Reading a nanobody interface on V-type ATP synthase subunit F

The surface our nanobody covers on V-type ATP synthase subunit F, a bacterial protein, is built from helices, strands and short loops. One helical stretch is rich in glutamate, the strands offer hydrophobic side chains, and another helix mixes arginine with tyrosine and leucine. No experiment backs what follows: the structures and binding outcomes are all predictions.

Target sequence: MARLIVITDPDTALGFRLAGVEATEVTDRGEAAERLIALLRAREAGIVIYNEEYLSAVPERNRTAMEESLTPIFFAIPVARAAPLGAPREEYLARLLRRAIGYQLKIKR

Starting nanobody: QVQLVESGGGLVRTGGSLRLSCAASGSNFNLLRFKWYRQAPGLQREWIATIGRLAKNKYASSVEGRFTGSRENEETVYLYLNNLEPEDTAVYYCEVYDKLLKESYWGQGTQVTVSS

Modelled complex:
């Protein structure tokens, strides 16, 4: 079965939880990178949603492997550029969640 | 499902520049890997650039240093063609791969013609 794993900052994690999706909060980028690499190597999750800021701590080789991975599929939460008051980032997160749930329900056939 | 539209081609003199664009619609933006290809008359299609979201862009040696790709947003990528030479004359294609659907999509292509 495809699992959905969310690893992100506290505020974003709250948004996922309010939508009924479990989310793991990670504030240290090094720890986040280690978790992402472990998920890449375990190849057990279906979808991993993560905070884009964590990529700065992920070596280029691993970022390339993440981009090419089909199990899990890594979904970045983009850094909010100019969205302090519920602007595009929140709308983007809602759209991202809907796509991830849709994928879990379909199980690519 | 995903529909692609390339644009920005045209006729330009040697040494000139063009900006090509590839716009995808109906897609899961985070899951799209964009690639640029070109095909000159009578030749096989040639990969020239991969526009990464997670990894850095990659380029074929034939265009590295002259062509630069960028991502405008989740649905649109660009390919900047600089210092164009007659050998760059070709139809340029954008290809995108949707990882959830495991499907590739191609646009119709945009013609680039470089005159002496």
């Amino acid at each position: 079965m495809a699992r959905l794993i969310v690893i992100t900052d506290p505020d974003t994690a709250l948004g996922f939880r309010l939508a009924g999706v479990e989310a793991t909060e990670v504030t240290d980028r090094g720890e986040a990178a280690e978790r992402l690499i472990a998920l890449l190597r375990a190849r057990e999750a279906g979808i991993v949603i993560y905070n884009e800021e964590y990529l700065s701590a992920v070596p280029e080789r691993n970022r390339t492997a993440m981009e090419e991975s089909l199990t899990p599929i890594f979904f970045a939460i983009p850094v909010a550029r100019a969205a302090p008051l519920g602007a595009p980032r929140e709308e983007y997160l809602a759209r991202l969640l809907r796509r991830a749930i849709g994928y879990q329900l379909k199980i690519k056939r | 499902q995903v529909q692609l539209v390339e644009s920005g081609g045209g006729l330009v003199r040697t040494g000139g520049s063009l900006r090509l664009s590839c716009a995808a619609s109906g897609s899961n933006f985070n899951l799209l890997r964009f690639k640029w290809y070109r095909q000159a008359p009578g030749l096989q299609r040639e990969w020239i650039a991969t526009i990464g979201r997670l990894a850095k862009n990659k380029y074929a040696s034939s265009v590295e240093g002259r062509f630069t790709g960028s991502r405008e947003n989740e649905e649109t990528v660009y390919l900047y063609l600089n210092n164009l030479e007659p050998e760059d004359t070709a139809v340029y294609y954008c290809e995108v791969y949707d990882k959830l659907l495991k499907e590739s999509y191609w646009g119709q292509g945009t013609q680039v013609t470089v005159s002496s």

Residues are numbered sequentially along each chain, without an antibody numbering scheme. Every change is made in the binder, on the best design so far, and is judged against that design.

1. Ser27Gly removes a CDR1 side chain that only grazes the target's Arg99. On the matter of this change, predicted binding is essentially unaffected. Gly27 cannot be placed with confidence, but so marginal a contact probably had little to contribute. We keep the starting design.

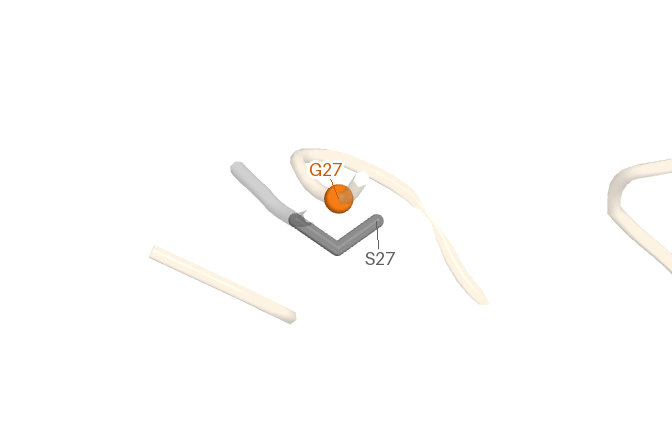
Ser27Gly, with no target residue near enough to draw; close-ups show the old side chain in gray, the new one in orange and target residues in blue. The close-ups each come from a single predicted structure, whose polar contacts are dashed; the discussion ignores those that don't recur across predictions.

2. Arg53 in CDR2 forms a salt bridge with the target's Glu52 and hydrogen-bonds through its backbone to Glu67. If we introduce Arg53Ala, what we see in the model is steady binding. The variant's pose is uncertain. Alanine cannot form the salt bridge, which suggests that this charge pair is dispensable, but Arg53 stays.

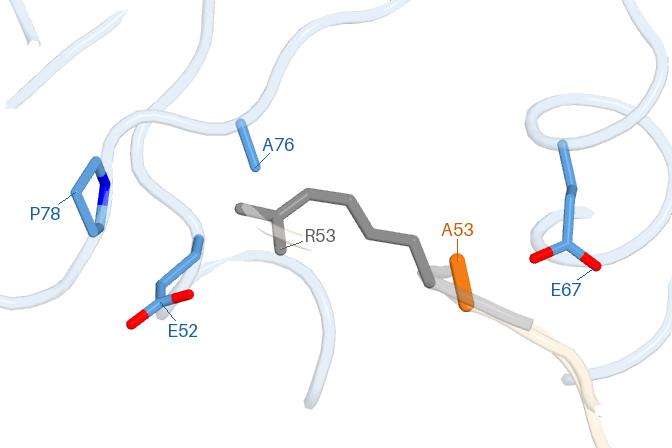
Arg53Ala beside target Glu52, Glu67, Ala76 and Pro78.

3. Asn30Phe/Tyr97His alters CDR1 and CDR3. Asn30 lies against the target's Phe75 and Ala76 and hydrogen-bonds to Tyr92 and the Ala76 backbone, while Tyr97 brushes target Leu70. The pair is predicted to disfavor complex formation. No reliable pose emerges. Losing the asparagine's hydrogen bonds may matter, but we cannot apportion blame, and neither change is kept.

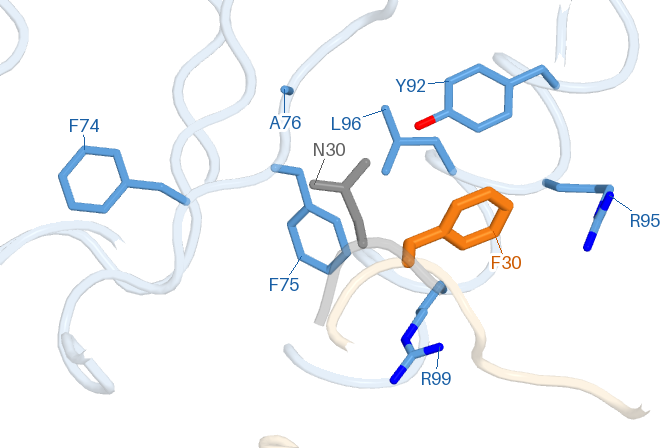
Asn30Phe among target Phe74, Phe75, Ala76, Tyr92, Arg95, Leu96 and Arg99.

4. Consider Leu54Phe/Leu101Ser. Leu54 in CDR2 rests on the target's Leu55, Met66 and Glu67, with backbone hydrogen bonds to Arg63 and Glu67; Leu101 in CDR3 has no lasting contact. Here predicted binding improves. Phe54 retains the backbone bonds and packs against Leu55 and Ala76, and Ser101 grazes target Arg99. That arginine also gains a salt bridge from binder Asp98 and packing from Leu100. Either a better hydrophobic fit or a resettled CDR3 could be responsible. This becomes the best design so far.

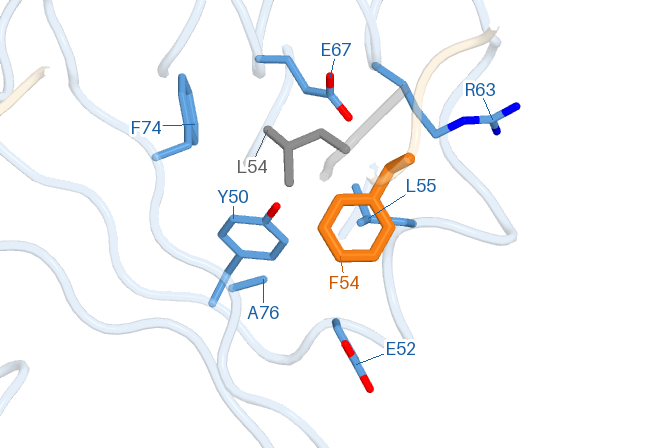
Leu54Phe with target Tyr50, Glu52, Leu55, Arg63, Glu67, Phe74 and Ala76.

5. Ser27 skims the target's Arg99, and Asp98 forms a salt bridge with it. If we introduce Ser27Thr/Asp98Thr, we can expect looser binding. Neither threonine holds a contact, and the pose shifts. Binder Arg53 loses target Glu52, while Leu100 leaves Phe75 and Arg99 for target Ile101. The missing negative charge is a plausible cause, though not tested alone. We discard the pair.

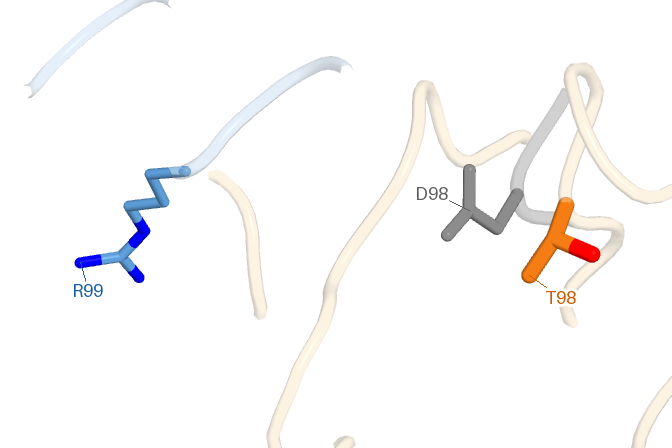
Asp98Thr next to target Arg99.

6. Asn30Trp/Asp98Val replaces polar side chains with hydrophobic ones. Asn30 touches the target's Phe75 and bonds to Tyr92 and the Ala76 backbone; Asp98 pairs with target Arg99. In the model, these changes disfavor complex formation. Trp30 packs on Phe75, Pro78 and Leu96, Val98 finds no stable partner, and binder Leu100 again slips off Phe75 and Arg99 as the pose moves. The new packing apparently fails to repay the lost polar bonds, and both changes are dropped.

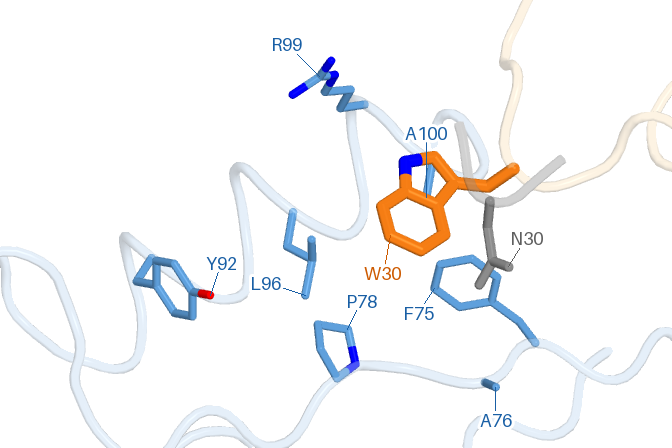
Asn30Trp among target Phe75, Ala76, Pro78, Tyr92, Leu96, Arg99 and Ala100.

7. Asn30Phe, now alone, replaces the same amide that bonds to the target's Tyr92 and Ala76 backbone. On this change, computed binding suffers. Phe30 packs against Phe75, Tyr92, Leu96 and Arg99 but loses the hydrogen bonds. Notice that touching more of the target need not help: a ring may simply be too bulky here. Asn30 stays.

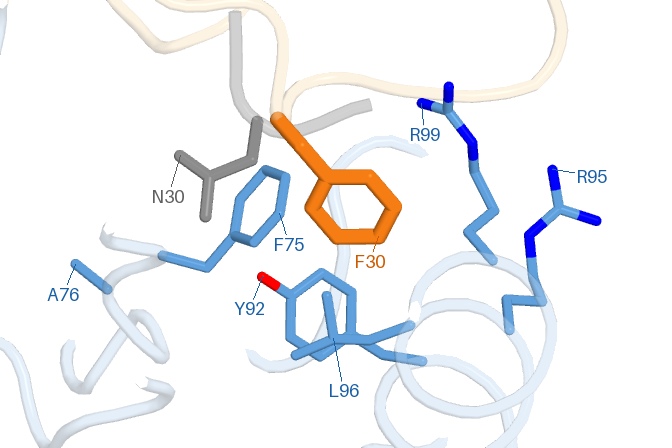
Asn30Phe with target Phe75, Ala76, Tyr92, Arg95, Leu96 and Arg99.

8. Leu100 in CDR3 nestles against the target's Phe75, Arg99 and Tyr103. If we introduce Leu100Tyr, the prediction is much looser binding. The variant has no dependable pose. We can infer that the site suits a compact, branched hydrophobic group better than a long ring tipped with a hydroxyl. We retain leucine.

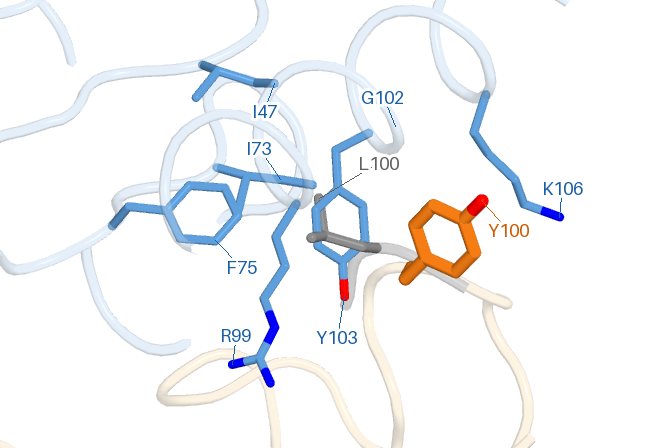
Leu100Tyr near target Ile47, Ile73, Phe75, Arg99, Gly102, Tyr103 and Lys106.

9. Leu100Gln/Ser101Trp changes that same leucine and its neighbor, which only brushes the target's Arg99. The pair is predicted to strongly disfavor complex formation. Neither residue can be placed reliably. Glutamine would bring a polar amide to a largely hydrophobic site, and tryptophan might crowd the loop; either could be at fault. Neither is kept.

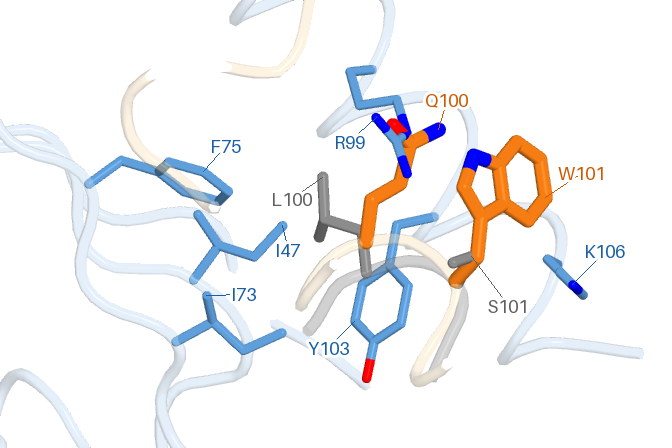
Leu100Gln/Ser101Trp laid onto the earlier design's pose, with target Ile47, Ile73, Phe75, Arg99, Tyr103 and Lys106.

10. In Tyr97His/Leu100Arg, the tyrosine being replaced lightly touches the target's Leu70, and the leucine sits on Phe75, Arg99 and Tyr103. Modelled binding suffers severely. Again the pose is unresolved. A positive charge beside target Arg99 would probably be unwelcome, although the histidine may contribute too. The best design so far is still design 4.

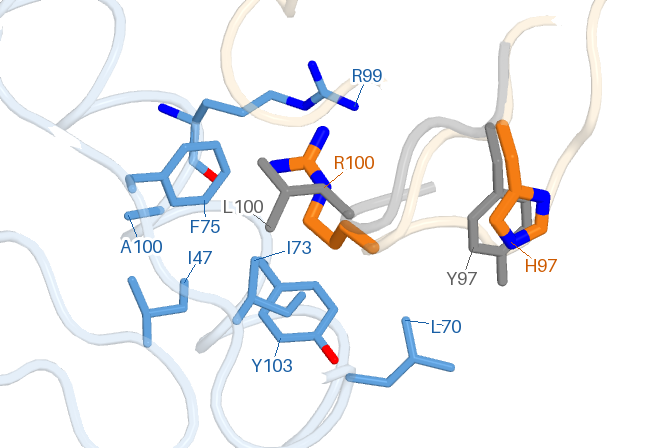
Tyr97His/Leu100Arg laid onto the earlier design's pose, with target Ile47, Leu70, Ile73, Phe75, Arg99, Ala100 and Tyr103.

11. In CDR1, Leu32 packs against the target's Glu67, and Phe34 has no persistent target contact. If we introduce Leu32Tyr/Phe34Met, what we see in the model is tighter binding. Tyr32 keeps Glu67, reaches Phe75 and hydrogen-bonds to the Ala76 backbone, while Met34 remains off the interface. Tyrosine's combination of ring and hydroxyl is the likelier explanation, though methionine could act indirectly. Both changes carry forward.

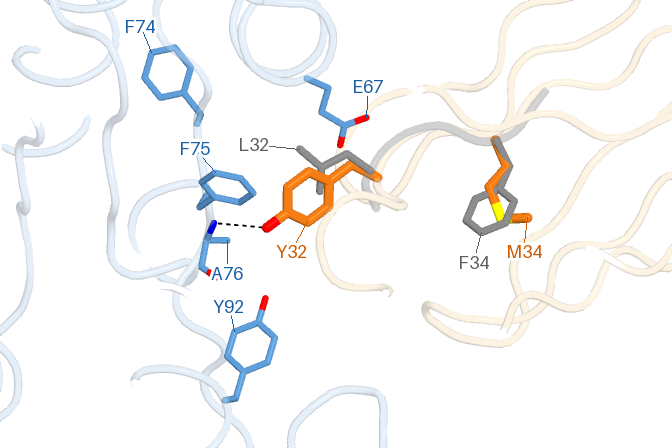
Leu32Tyr/Phe34Met with target Glu67, Phe74, Phe75, Ala76 and Tyr92.

12. Phe54Leu/Ala55Ser acts on CDR2. Phe54 lies on the target's Glu52, Leu55 and Ala76, and Ala55 on Arg63 and Thr64. These changes are expected to disfavor complex formation. Leu54 packs on Leu55, Arg63, Met66 and Glu67, Ser55 adds a hydrogen bond to Glu67, and binder Asn30 gains one to Tyr92. However, binder Arg33 loses its packing on target Glu68, and Lys58 its salt bridge there. Those losses and the missing ring may outweigh the gains, so we stay with design 11.

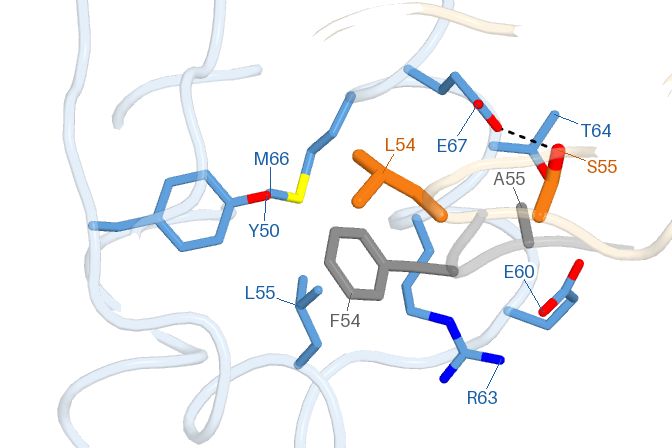
Phe54Leu/Ala55Ser among target Tyr50, Leu55, Glu60, Arg63, Thr64, Met66 and Glu67.

13. Next is Phe29Met/Lys99Tyr. Phe29 in CDR1 sits among the target's Phe75, Tyr92, Arg95, Leu96 and Arg99. Binder Lys99 in CDR3 lies along target Leu70 and Ile73 and hydrogen-bonds to the backbone of Glu67 and Ser69. Predicted binding suffers badly, and no trustworthy pose remains. Tyrosine probably cannot mimic a flexible lysine reaching backbone carbonyls, but the loss of the Phe29 ring may also count. Both changes are set aside.

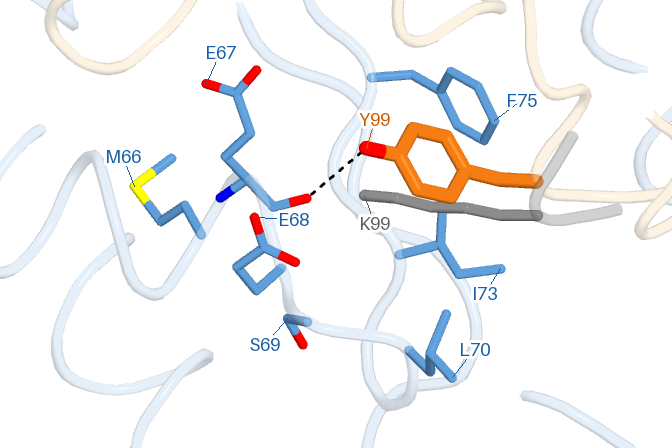
Lys99Tyr beside target Met66, Glu67, Glu68, Ser69, Leu70, Ile73 and Phe75.

14. Arg33 in CDR1 packs on the target's Glu67 and Glu68, forming a salt bridge with the former. If we introduce Arg33Asp, we can expect looser binding. Asp33 scarcely reaches Glu67, binder Phe29 loses Phe75, and Tyr32 loses its bond to Ala76. A short acid facing glutamates likely replaces attraction with repulsion and unsettles the loop. Arginine stays.

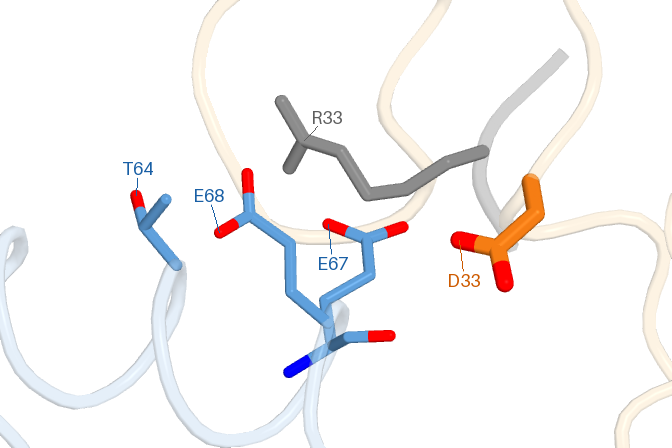
Arg33Asp facing target Thr64, Glu67 and Glu68.

15. Tyr32Met/Leu100Trp changes residues that both touch the target's Phe75. Tyr32 also contacts Glu67 and bonds to the Ala76 backbone, and Leu100 also contacts Arg99 and Tyr103. The pair is computed to disfavor complex formation heavily. Met32 only skims Glu67 and Phe74. Trp100 keeps leucine's partners and adds Ile47, but binder Asp98 loses its salt bridge and Arg33 its packing on Glu68. The lost hydroxyl and the added bulk are both suspects, and neither change is kept.

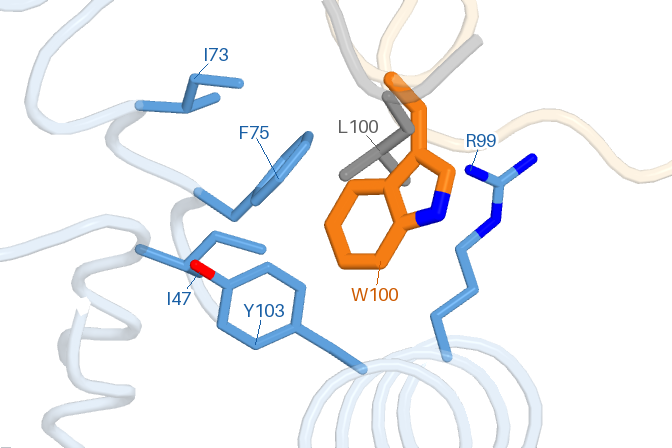
Leu100Trp with target Ile47, Ile73, Phe75, Arg99 and Tyr103.

16. For Asn28Thr/Phe54Leu, recall that Phe54 covers the target's Glu52, Leu55 and Ala76; Asn28 in CDR1 just grazes target Leu85. Binding suffers in the prediction. Thr28 makes no steady contact, and Leu54 keeps the backbone bonds but packs on Met66 and Glu67. Binder Tyr32 gains packing and a hydrogen bond at Phe74, and Lys99 bonds to the Met66 backbone, yet Arg33 no longer packs on Glu68. The echo of design 12 points toward phenylalanine at 54, without isolating it. We drop the pair.

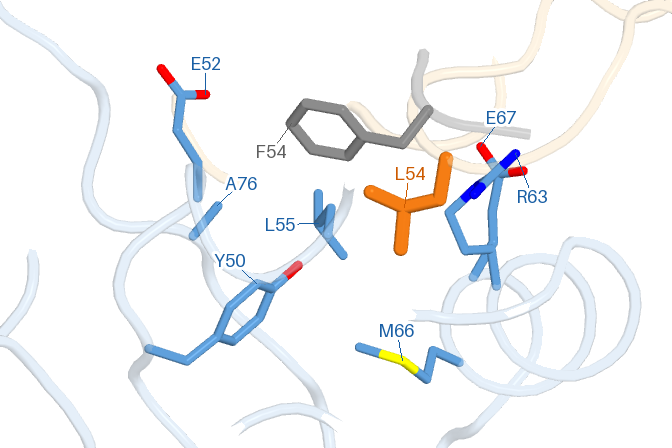
Phe54Leu among target Tyr50, Glu52, Leu55, Arg63, Met66, Glu67 and Ala76.

17. Ser27 now hydrogen-bonds to the target's Arg99, and Phe29 packs on Phe75, Tyr92, Arg95, Leu96 and Arg99. If we introduce Ser27Glu/Phe29Ile, the model gives roughly steady binding. Glu27 merely brushes Arg95 and Arg99, Ile29 retains all the ring's partners except Phe75, and binder Ala55 gains packing on Glu67. A branched hydrophobic side chain seems able to stand in at 29, at least in this pairing. Design 11 remains the best design so far.

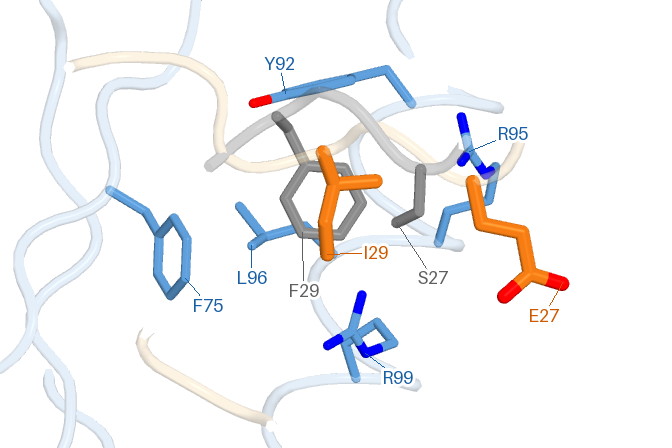
Ser27Glu/Phe29Ile with target Phe75, Tyr92, Arg95, Leu96 and Arg99.

18. Asn30Gly removes a side chain whose only steady contact at this stage is packing on the target's Phe75. The change is predicted to favor complex formation. Gly30 hardly touches Phe75, while the binder's framework Glu74 gains a hydrogen bond to target Tyr92. Glycine may free space or let CDR1 bend more comfortably, which would fit the poor showing of large rings here. The change is kept.

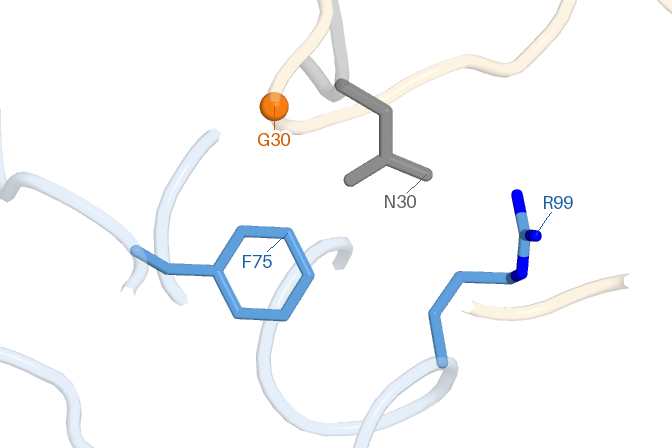
Asn30Gly near target Phe75 and Arg99.

The best design overall is design 18, carrying Asn30Gly/Leu32Tyr/Phe34Met/Leu54Phe/Leu101Ser. Its predicted binding is far better than that of the starting nanobody, and its modelled interface is moderately confident.

Final nanobody: QVQLVESGGGLVRTGGSLRLSCAASGSNFGLYRMKWYRQAPGLQREWIATIGRFAKNKYASSVEGRFTGSRENEETVYLYLNNLEPEDTAVYYCEVYDKLSKESYWGQGTQVTVSS

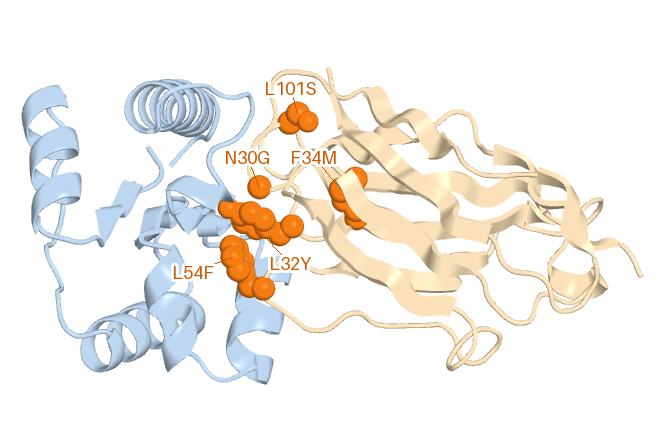
The whole final complex, with the target in pale blue, the binder in pale orange and side chains that differ from the start as orange spheres.

What does this target want from a binder? Around its Phe75, the predictions favor hydrophobic side chains of the right size: leucine at binder position 100, phenylalanine or perhaps isoleucine at 29, and tyrosine at 32, which also bonds to the Ala76 backbone. Position 30 does best as glycine. Phenylalanine appears preferable at 54, against target Leu55 and Ala76, although its support, like that of Tyr32, comes from paired changes.

The predictions also favor complementary charge. Binder Arg33 and Lys58 face the target's acidic Glu67–Glu68 stretch, binder Asp98 pairs with target Arg99, and binder Lys99 reaches the backbone of target Glu67 and Ser69. The CDR2 backbone, from 53 to 56, supplies hydrogen bonds along the helix bearing target Glu60, Arg63 and Glu67, while the side chains at binder 27 and 53 seem to matter less. The predictions argue against large rings at 30, an acid at 33, and bulky or polar replacements for Leu100, and they counsel caution in giving up Asp98 or Lys99.